Engineer: The target is an anti-anti-sigma factor from Geodermatophilus: MTAHPEDVRPLPGSMTVRDEGDGPVLCLRGEVDTEVATRFKQRQGRTPLLVDAIDAAGVSFLSSTALSILARCVEAAFAVGRRPVLRASSPIVERMLQLSGLQDDFDRPPGTSGRSEPPN

The starting nanobody, numbered sequentially along its chain, is: DVQLVESGGGLVHPGGSLRLSCAASGRTSSISITGWFRQAPGKDREFVAAITLSDGDTYYADSVQGRFTISRDNDKNSVYLQMNSLKPEDTAVYYCAAVLDNPGSSSRREYAYWGRGTQVTVSS

Modelled complex:
């Protein structure tokens, strides 16, 4: 193995899982491009991606790789009989969810950006 | 549209094993998630285990983690639940259920297809 982990450049965005006491939250910020998303997948490995909420308010770009990770979050929630919560969003995220057919798979708290929906 | 049939339930002693099968028919290529749920008398139905078609990821309730294993055989359109180290509290009717791929409509994705259940009884 010849990789140099310390030689990693800062990325223009981030994708991380944060524990907020009520459970894990997937946080996306900035330009979540293919490299940001791929590095997240590598860190996550085969661990199921079951989160209580997704926070994407600060996203300015969402790659197809990042979108596939969101689809995995949706699938994980449905697998255990839950619906994922999109706690915060941005116009680009909402557009990408719409184009991929995922927009109606999320519960959205009242007053969030993007689509407004009553709680279930 | 999709039909699910459970088999393999029965009576077993504590510490024993059973293997449940869920055979799917109909539009089986549309199944995205297959799961097992159980319901003991007087209790709410609870999640047990699930497997996704996409990546083959598996999910387990905490109460069965390490004892139960979910698997699939795509050639037979079947999903299995291997149940080891059974305890009296595992006694329940076990249901197979499926989530279909979202067809791009406004329909909510959910476990919409259910088998009729198979009884598992763990008795000393």
């Amino acid at each position: 193995m010849t990789a140099h982990p310390e030689d990693v450049r800062p990325l223009p965005g981030s994708m991380t899982v944060r524990d907020e006491g009520d459970g894990p939250v997937l946080c996306l910020r900035g330009e979540v491009d293919t490299e940001v998303a791929t590095r997240f997948k590598q860190r996550q490995g085969r661990t199921p991606l079951l989160v209580d909420a997704i926070d994407a308010a600060g996203v300015s770009f969402l790659s197809s790789t990042a979108l596939s990770i969101l689809a995995r979050c949706v699938e994980a929630a449905f697998a255990v009989g839950r619906r994922p919560v999109l706690r915060a969003s941005s116009p680009i995220v909402e557009r990408m969810l719409q184009l991929s057919g995922l927009q109606d798979d999320f519960d959205r708290p009242p007053g969030t950006s993007g689509r407004s929906e009553p709680p279930n | 549209d999709v039909q699910l049939v459970e088999s393999g339930g029965g009576l077993v002693h504590p510490g024993g094993s059973l293997r449940l099968s869920c055979a799917a028919s109909g539009r089986t290529s549309s199944i995205s998630i297959t799961g097992w749920f159980r319901q003991a008398p007087g209790k709410d139905r609870e999640f047990v285990a699930a497997i996704t078609l996409s990546d083959g990821d598996t999910y387990y309730a905490d109460s069965v983690q390490g004892r139960f294993t979910i698997s699939r055989d795509n050639d037979k359109n079947s999903v299995y639940l291997q149940m080891n180290s059974l305890k009296p509290e595992d006694t329940a009717v076990y249901y197979c259920a499926a989530v279909l791929d979202n067809p791009g409509s406004s329909s909510r994705r959910e476990y919409a297809y259910w088998g009729r259940g198979t009884q598992v009884t763990v008795s000393s």

Analyst: All structures here are modeled, so every binding effect is a prediction, not a measurement.

Engineer: What does p.Ser32Thr/p.Ala50Leu/p.Thr52Ser/p.Arg108Ser do to the nanobody?

Analyst: Predicted affinity falls sharply. In the starting design, our template, Ser32 grazes the target's Glu75 and Thr52 rests against it, while Ala50 meets target Ala79 and Arg108 lies along target Arg83. The mutant has no reliable placement. Leucine may crowd the space that alanine fits, but no swap is isolated.

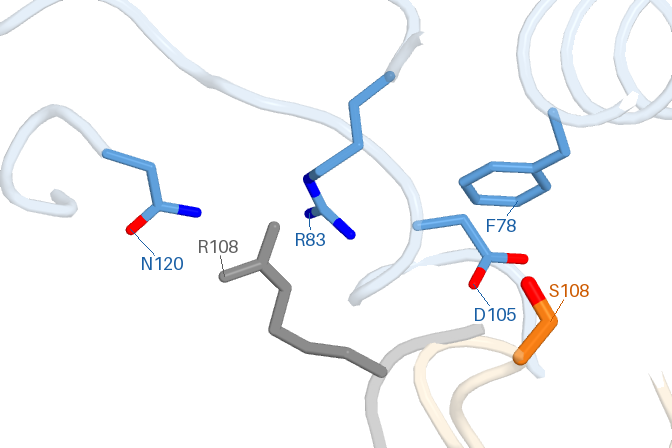
The p.Arg108Ser swap overlaid on the template's pose near target Phe78, Arg83 and Asp105, with the old side chain gray, the new one orange and target residues blue. These views use one predicted model apiece and draw its polar contacts as dashes; the description keeps to bonds found in a majority of the models.

Engineer: And p.Arg109Glu alone, in CDR3?

Analyst: It is predicted to bind much more weakly. Arg109 lies against the target's Phe78 and forms a salt bridge with its Asp105. Glutamate would face that aspartate with a like charge, which probably explains why no convincing complex emerges.

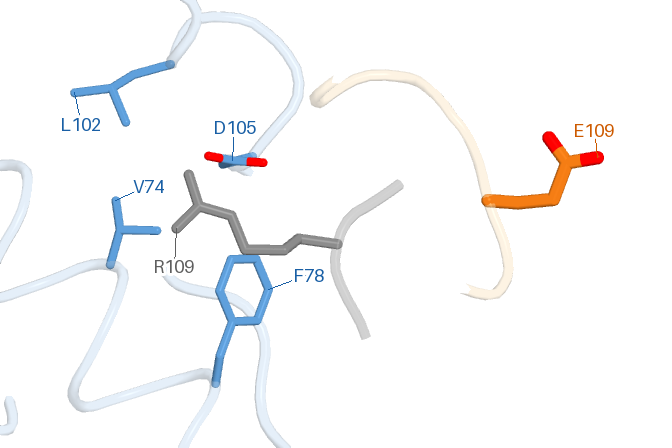
The p.Arg109Glu swap overlaid on the template's pose near target Phe78 and Asp105.

Engineer: How does p.Asp57Trp/p.Thr58Trp/p.Tyr59Arg/p.Tyr111Phe fare?

Analyst: Predicted affinity is lower, and the nanobody sits differently. In the template, Asp57 pairs with target Arg72, Thr58 skims target Pro48, and Tyr59 covers target Pro48, Ala76, Ala79 and Val80. Tyr111 hydrogen-bonds to the backbone of that Ala79.

In the mutant, Trp57 meets target Ala71, Ser100 and Leu102, Arg59 pairs with target Asp105, Phe111 moves to target Arg95, and Trp58 has no stable partner. The new contacts apparently don't make up for the old ones.

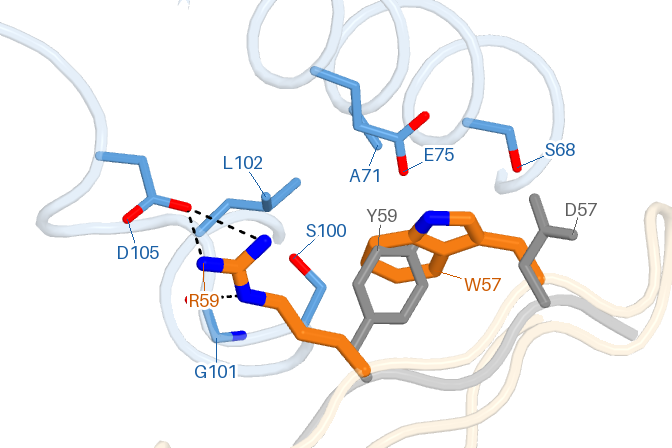
The p.Asp57Trp/p.Tyr59Arg swaps near target Ala71, Leu102 and Asp105, with the old binder overlaid on the new pose.

Engineer: What about p.Thr52Val/p.Asp55Ser/p.Asp57Tyr/p.Tyr111Trp?

Analyst: Predicted affinity decreases greatly, and the binding geometry is uncertain. The binder's Asp55 and Asp57 both form salt bridges with target Arg72, and neither replacement is charged. Valine removes the hydroxyl from position 52, beside target Glu75, and tryptophan enlarges the ring by target Ala79. Any of these could contribute.

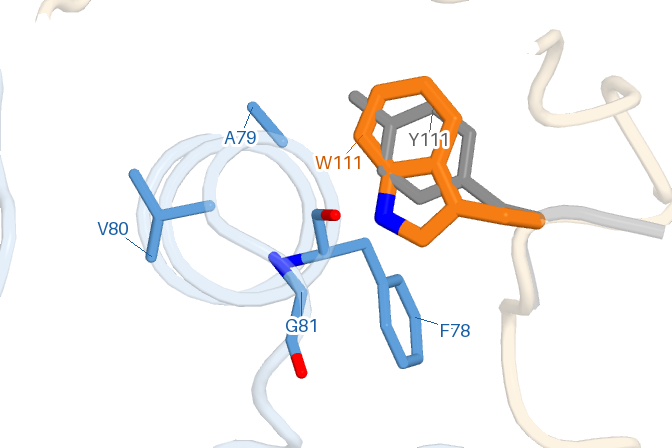
The p.Tyr111Trp swap overlaid on the template's pose near target Ala79 and Gly81.

Engineer: What happens with p.Tyr111Phe by itself?

Analyst: The mutant is far inferior by the score, with no dependable pose. The binder's Tyr111 lies against target Ala79 and Gly81 and hydrogen-bonds to the Ala79 backbone. Phenylalanine keeps the ring and drops only the hydroxyl, so that bond is probably an important anchor.

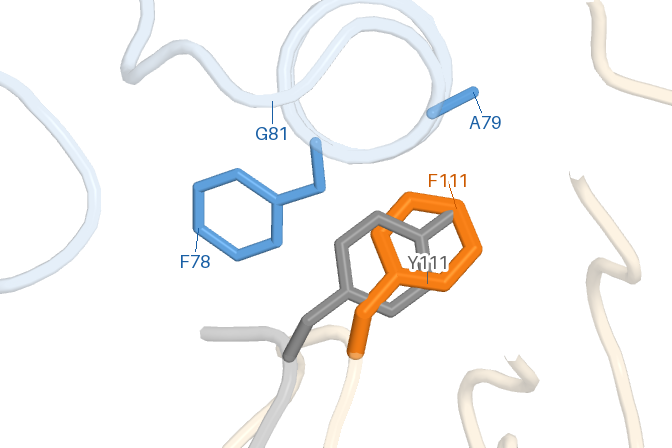
The p.Tyr111Phe swap near target Phe78, Ala79 and Gly81.

Engineer: And p.Ser32Tyr, in CDR1?

Analyst: It is predicted to bind more tightly and becomes the template. Serine hardly reaches target Glu75, whereas the longer tyrosine settles against it, which may account for the gain. Other binder residues adjust too: Tyr59 gains a hydrogen bond to Glu75 and framework Phe47 reaches target Ala79, while Ile33 loses its contact with Glu75 and Ser54 its hydrogen bond there.

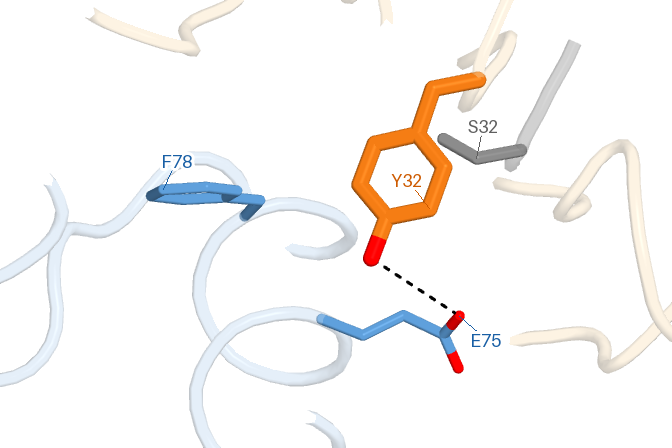
The p.Ser32Tyr swap near target Glu75 and Phe78.

Engineer: What does p.Asp57Ile/p.Pro103Ile/p.Ser106Val/p.Arg109Glu give?

Analyst: Predicted affinity is much lower, and the model cannot place the nanobody with confidence. The binder's Pro103 has no steady partner and its Ser106 only brushes target Asp104. Asp57 and Arg109, however, bridge to target Arg72 and Asp105. Changing those two is the likelier cause, especially as the charge reversal at 109 was costly alone.

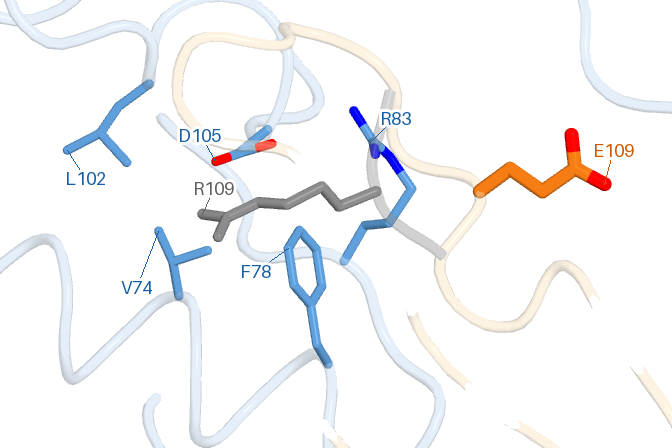
The p.Arg109Glu swap overlaid on the template's pose near target Phe78, Arg83 and Asp105.

Engineer: How about p.Ile33Phe, in CDR1?

Analyst: Predicted affinity falls steeply. Ile33 nestles against the target's Phe78 and Ala79. Phenylalanine keeps Ala79 but trades Phe78 for Glu75, while the binder's Thr52 loses its contact with Glu75 and Tyr59 its hydrogen bond. The ring seems too bulky for this spot, even though it is hydrophobic.

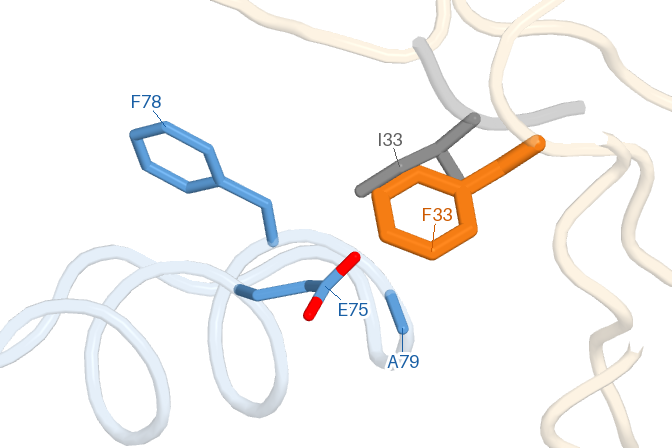
The p.Ile33Phe swap near target Glu75, Phe78 and Ala79.

Engineer: And p.Ile33Thr/p.Ser54Asp/p.Arg108Tyr/p.Arg109Met?

Analyst: This mutant is predicted to bind far more weakly and has no trustworthy pose. Threonine offers less nonpolar surface to target Phe78, Asp54 would bring a negative charge near target Glu75, and Met109 cannot form a salt bridge with target Asp105. Tyrosine also replaces the arginine lying along target Arg83. These effects can't be separated.

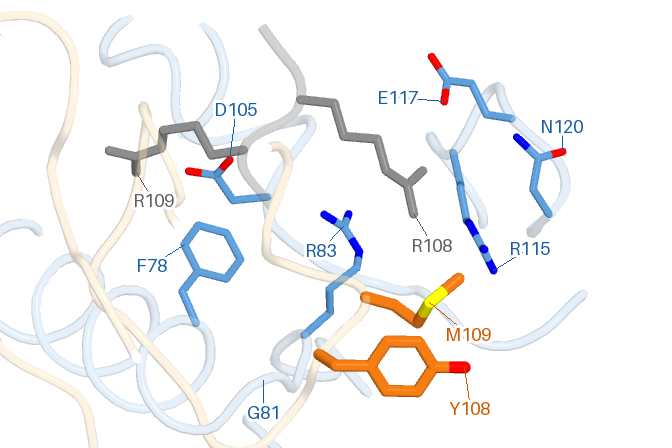
The p.Arg108Tyr/p.Arg109Met swaps overlaid on the template's pose near target Phe78, Arg83 and Asp105.

Engineer: What comes of p.Ile33Leu/p.Ser54Tyr/p.Tyr59Phe/p.Ser107Asn?

Analyst: A large decrease in predicted affinity. Leu33 still meets target Phe78 and Ala79, and Asn107 grazes target Asp104 as serine did. Tyr54 gives up serine's faint contact with target Glu75. Phe59 stays on target Pro48, Ala76 and Ala79, but loses Val80 and the hydrogen bond to Glu75. Those losses may contribute, though the contacts don't fully explain so large a drop.

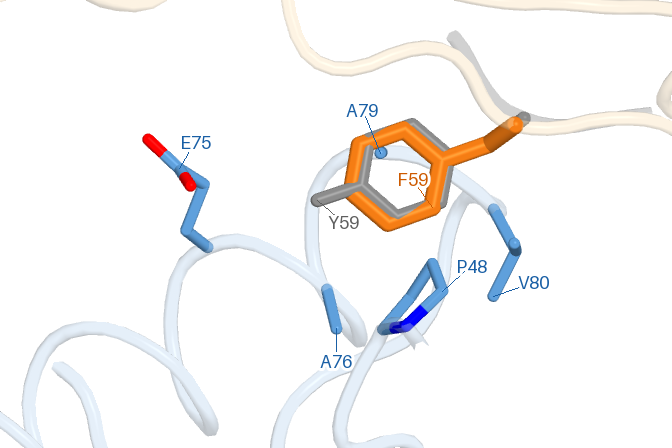
The p.Tyr59Phe swap near target Pro48, Glu75, Ala76, Ala79 and Val80.

Engineer: What about p.Tyr32Ile/p.Asp55Glu/p.Asp57Pro/p.Tyr111Val?

Analyst: It is inferior by the score and adopts another pose. Binder position 32 moves from target Glu75 to Pro48. Neither Glu55 nor Pro57 holds target Arg72, although glutamate keeps the negative charge. Val111 touches target Phe78 and Ala79 but lacks tyrosine's hydrogen bond. Losing these polar links together may be what lets the nanobody shift.

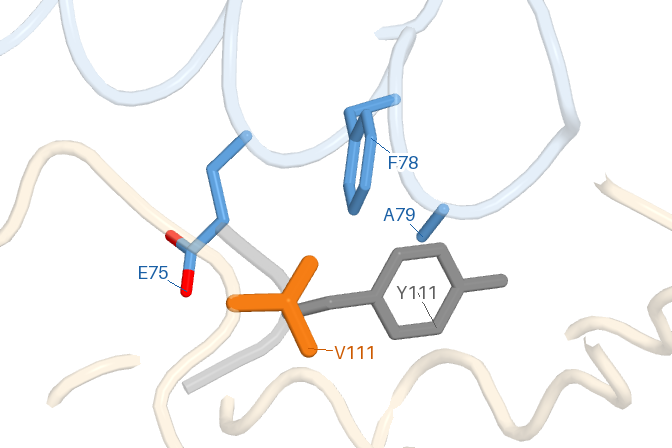
The p.Tyr111Val swap near target Phe78 and Ala79, with the old binder overlaid on the new pose.

Engineer: And p.Ser54Val/p.Tyr59Leu/p.Arg108Gln/p.Tyr111Phe?

Analyst: Predicted affinity is far lower, with no settled binding geometry. The swap at 111 was already costly alone and could be enough. In addition, Leu59 cannot hydrogen-bond to target Glu75 as tyrosine does. The effects of Val54, near that glutamate, and Gln108, near target Arg83, remain unknown.

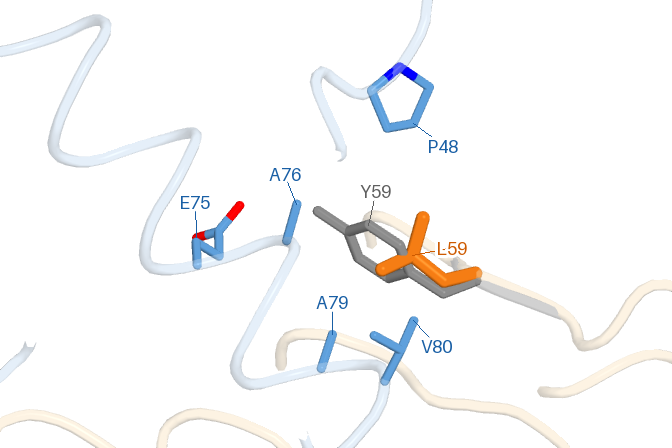
The p.Tyr59Leu swap overlaid on the template's pose near target Pro48, Glu75, Ala76 and Val80.

Engineer: How does p.Arg109Glu do alone, now that the template has Tyr32?

Analyst: Predicted affinity again decreases sharply, and no reliable complex forms in the model. The binder's Arg109 still spans target Phe78 and Asp105, and the added contact in CDR1 apparently cannot offset reversing its charge.

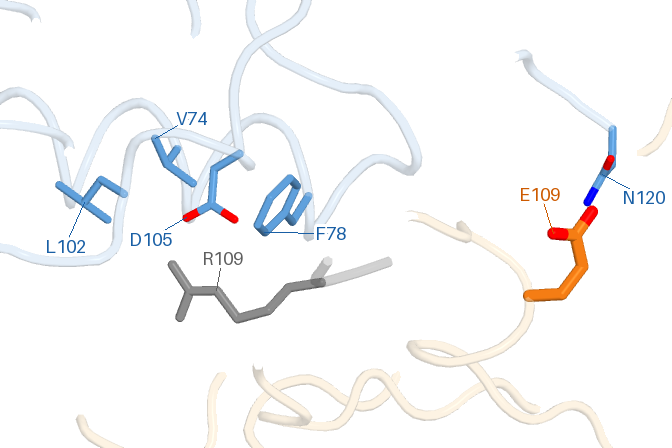
The p.Arg109Glu swap overlaid on the template's pose near target Val74, Phe78 and Asp105.

Engineer: What does p.Asp57Tyr/p.Arg108Glu/p.Arg109Gln/p.Tyr111Phe do?

Analyst: It is far inferior by the score, and its placement is unresolved. Glu108 might be expected to attract target Arg83. But the other swaps remove the groups that bond to target Arg72, Asp105 and the Ala79 backbone, so this mutant says little about position 108.

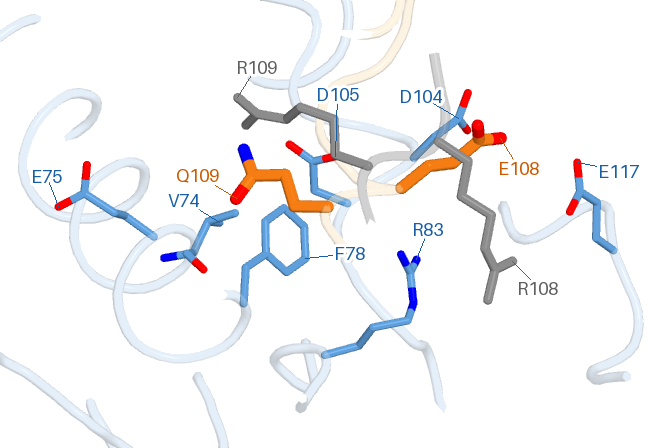
The p.Arg108Glu/p.Arg109Gln swaps overlaid on the template's pose near target Phe78, Arg83 and Asp105.

Engineer: And p.Tyr111Arg?

Analyst: Predicted affinity falls a long way, leaving no credible pose. Arginine can donate hydrogen bonds, but it is flexible and charged. Together with the phenylalanine result, this suggests that target Ala79 and Gly81 suit a flat ring holding a hydroxyl in a fixed place.

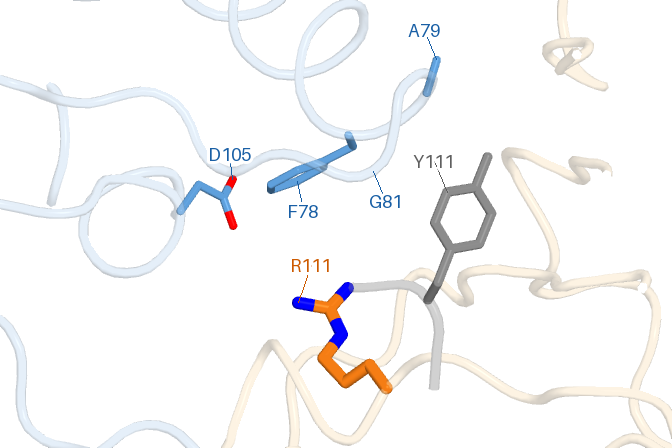
The p.Tyr111Arg swap overlaid on the template's pose near target Phe78, Ala79 and Gly81.

Engineer: How does p.Thr52Val/p.Asp55Ser/p.Asp101Arg/p.Glu110Arg fare?

Analyst: Predicted affinity rises, and this mutant becomes the template. Val52 rests on target Glu75 as threonine did. Ser55 gives up a salt bridge to target Arg72, but the binder's Asp57 keeps its own. CDR3 positions 101 and 110 make no steady target contact before or after.

The swapped residues' contacts therefore don't explain the gain. A more positive CDR3 might suit the target's Asp105 and Asp107, and the binder's Arg108 now pairs with Asp107, but no single swap can take the credit.

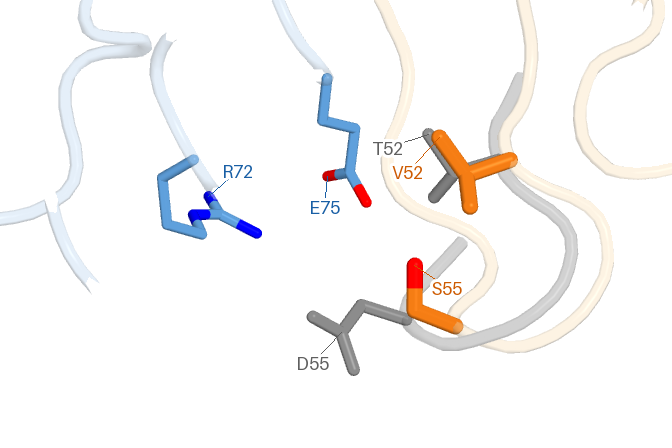
The p.Thr52Val/p.Asp55Ser swaps near target Arg72 and Glu75.

Engineer: What about p.Ile33Thr alone?

Analyst: It is predicted to bind much more weakly. The smaller, polar threonine keeps target Ala79 but loses Phe78. The binder's Asp57 also loses its salt bridge to target Arg72, and Arg109 its backbone hydrogen bond to target Arg83. Isoleucine's fit seems to steady contacts well beyond its own loop.

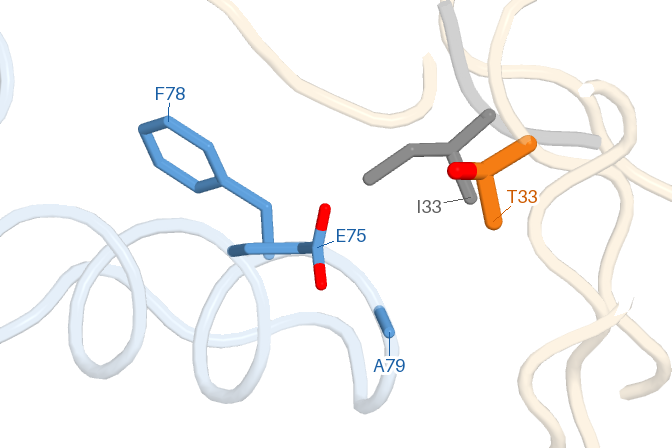
The p.Ile33Thr swap near target Phe78 and Ala79.

Engineer: And p.Arg108Glu alone?

Analyst: Predicted affinity is lower. The binder's Arg108 sits near the like charge of target Arg83, but it also lies against that residue and forms a salt bridge with target Asp107. Glutamate makes no lasting contact with either. The apparent repulsion seems to be outweighed by arginine's other interactions.

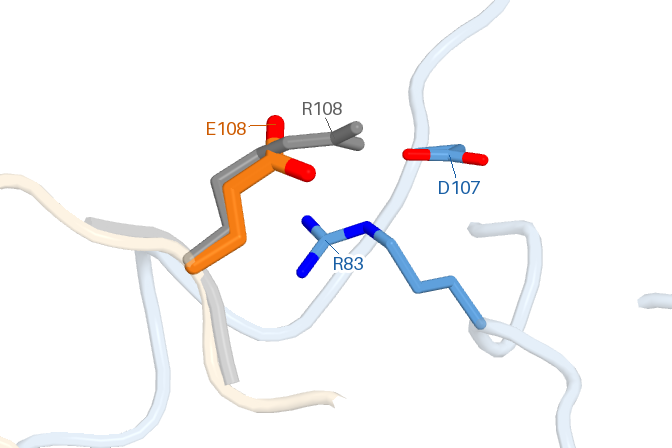
The p.Arg108Glu swap near target Arg83 and Asp107.

Engineer: Which design is best overall?

Analyst: The template carrying p.Ser32Tyr/p.Thr52Val/p.Asp55Ser/p.Asp101Arg/p.Glu110Arg. It is predicted to bind far more tightly than the starting nanobody, with a confidently modeled interface.

Its sequence is: DVQLVESGGGLVHPGGSLRLSCAASGRTSSIYITGWFRQAPGKDREFVAAIVLSSGDTYYADSVQGRFTISRDNDKNSVYLQMNSLKPEDTAVYYCAAVLRNPGSSSRRRYAYWGRGTQVTVSS

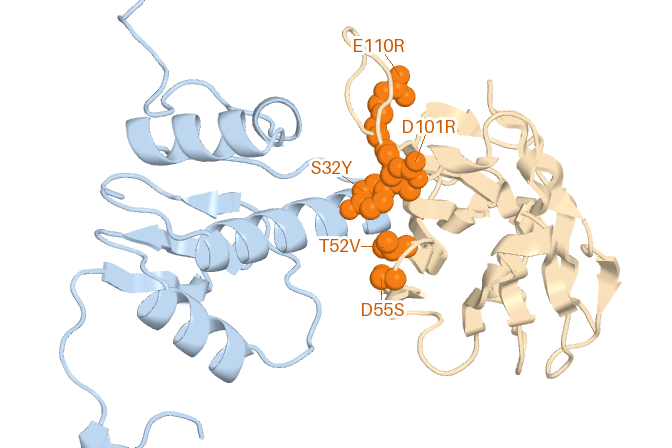
The whole final complex, with the target pale blue, the binder pale orange and side chains that differ from the start as orange spheres.

Engineer: What does this target want from a binder?

Analyst: The predictions favor a close fit around the target's helical Glu75, Phe78 and Ala79. On the binder, that means a medium-sized hydrophobic side chain at 33, isoleucine here, and tyrosine at 111 to bond to the Ala79 backbone. Tyr32 lies against Glu75 and hydrogen-bonds to it in the final model. Phe47, Ala50, Val52 and Tyr59 surround this patch, though none was changed alone.

Around it, the predictions favor matched charges: binder Arg109 for target Asp105, Arg108 for target Asp107 and, on less direct evidence, Asp57 for target Arg72. Binder Asp55 appears dispensable. They argue against acidic residues at binder positions 108 and 109, a bulky ring or small polar residue at 33, and replacing Tyr111, even with phenylalanine.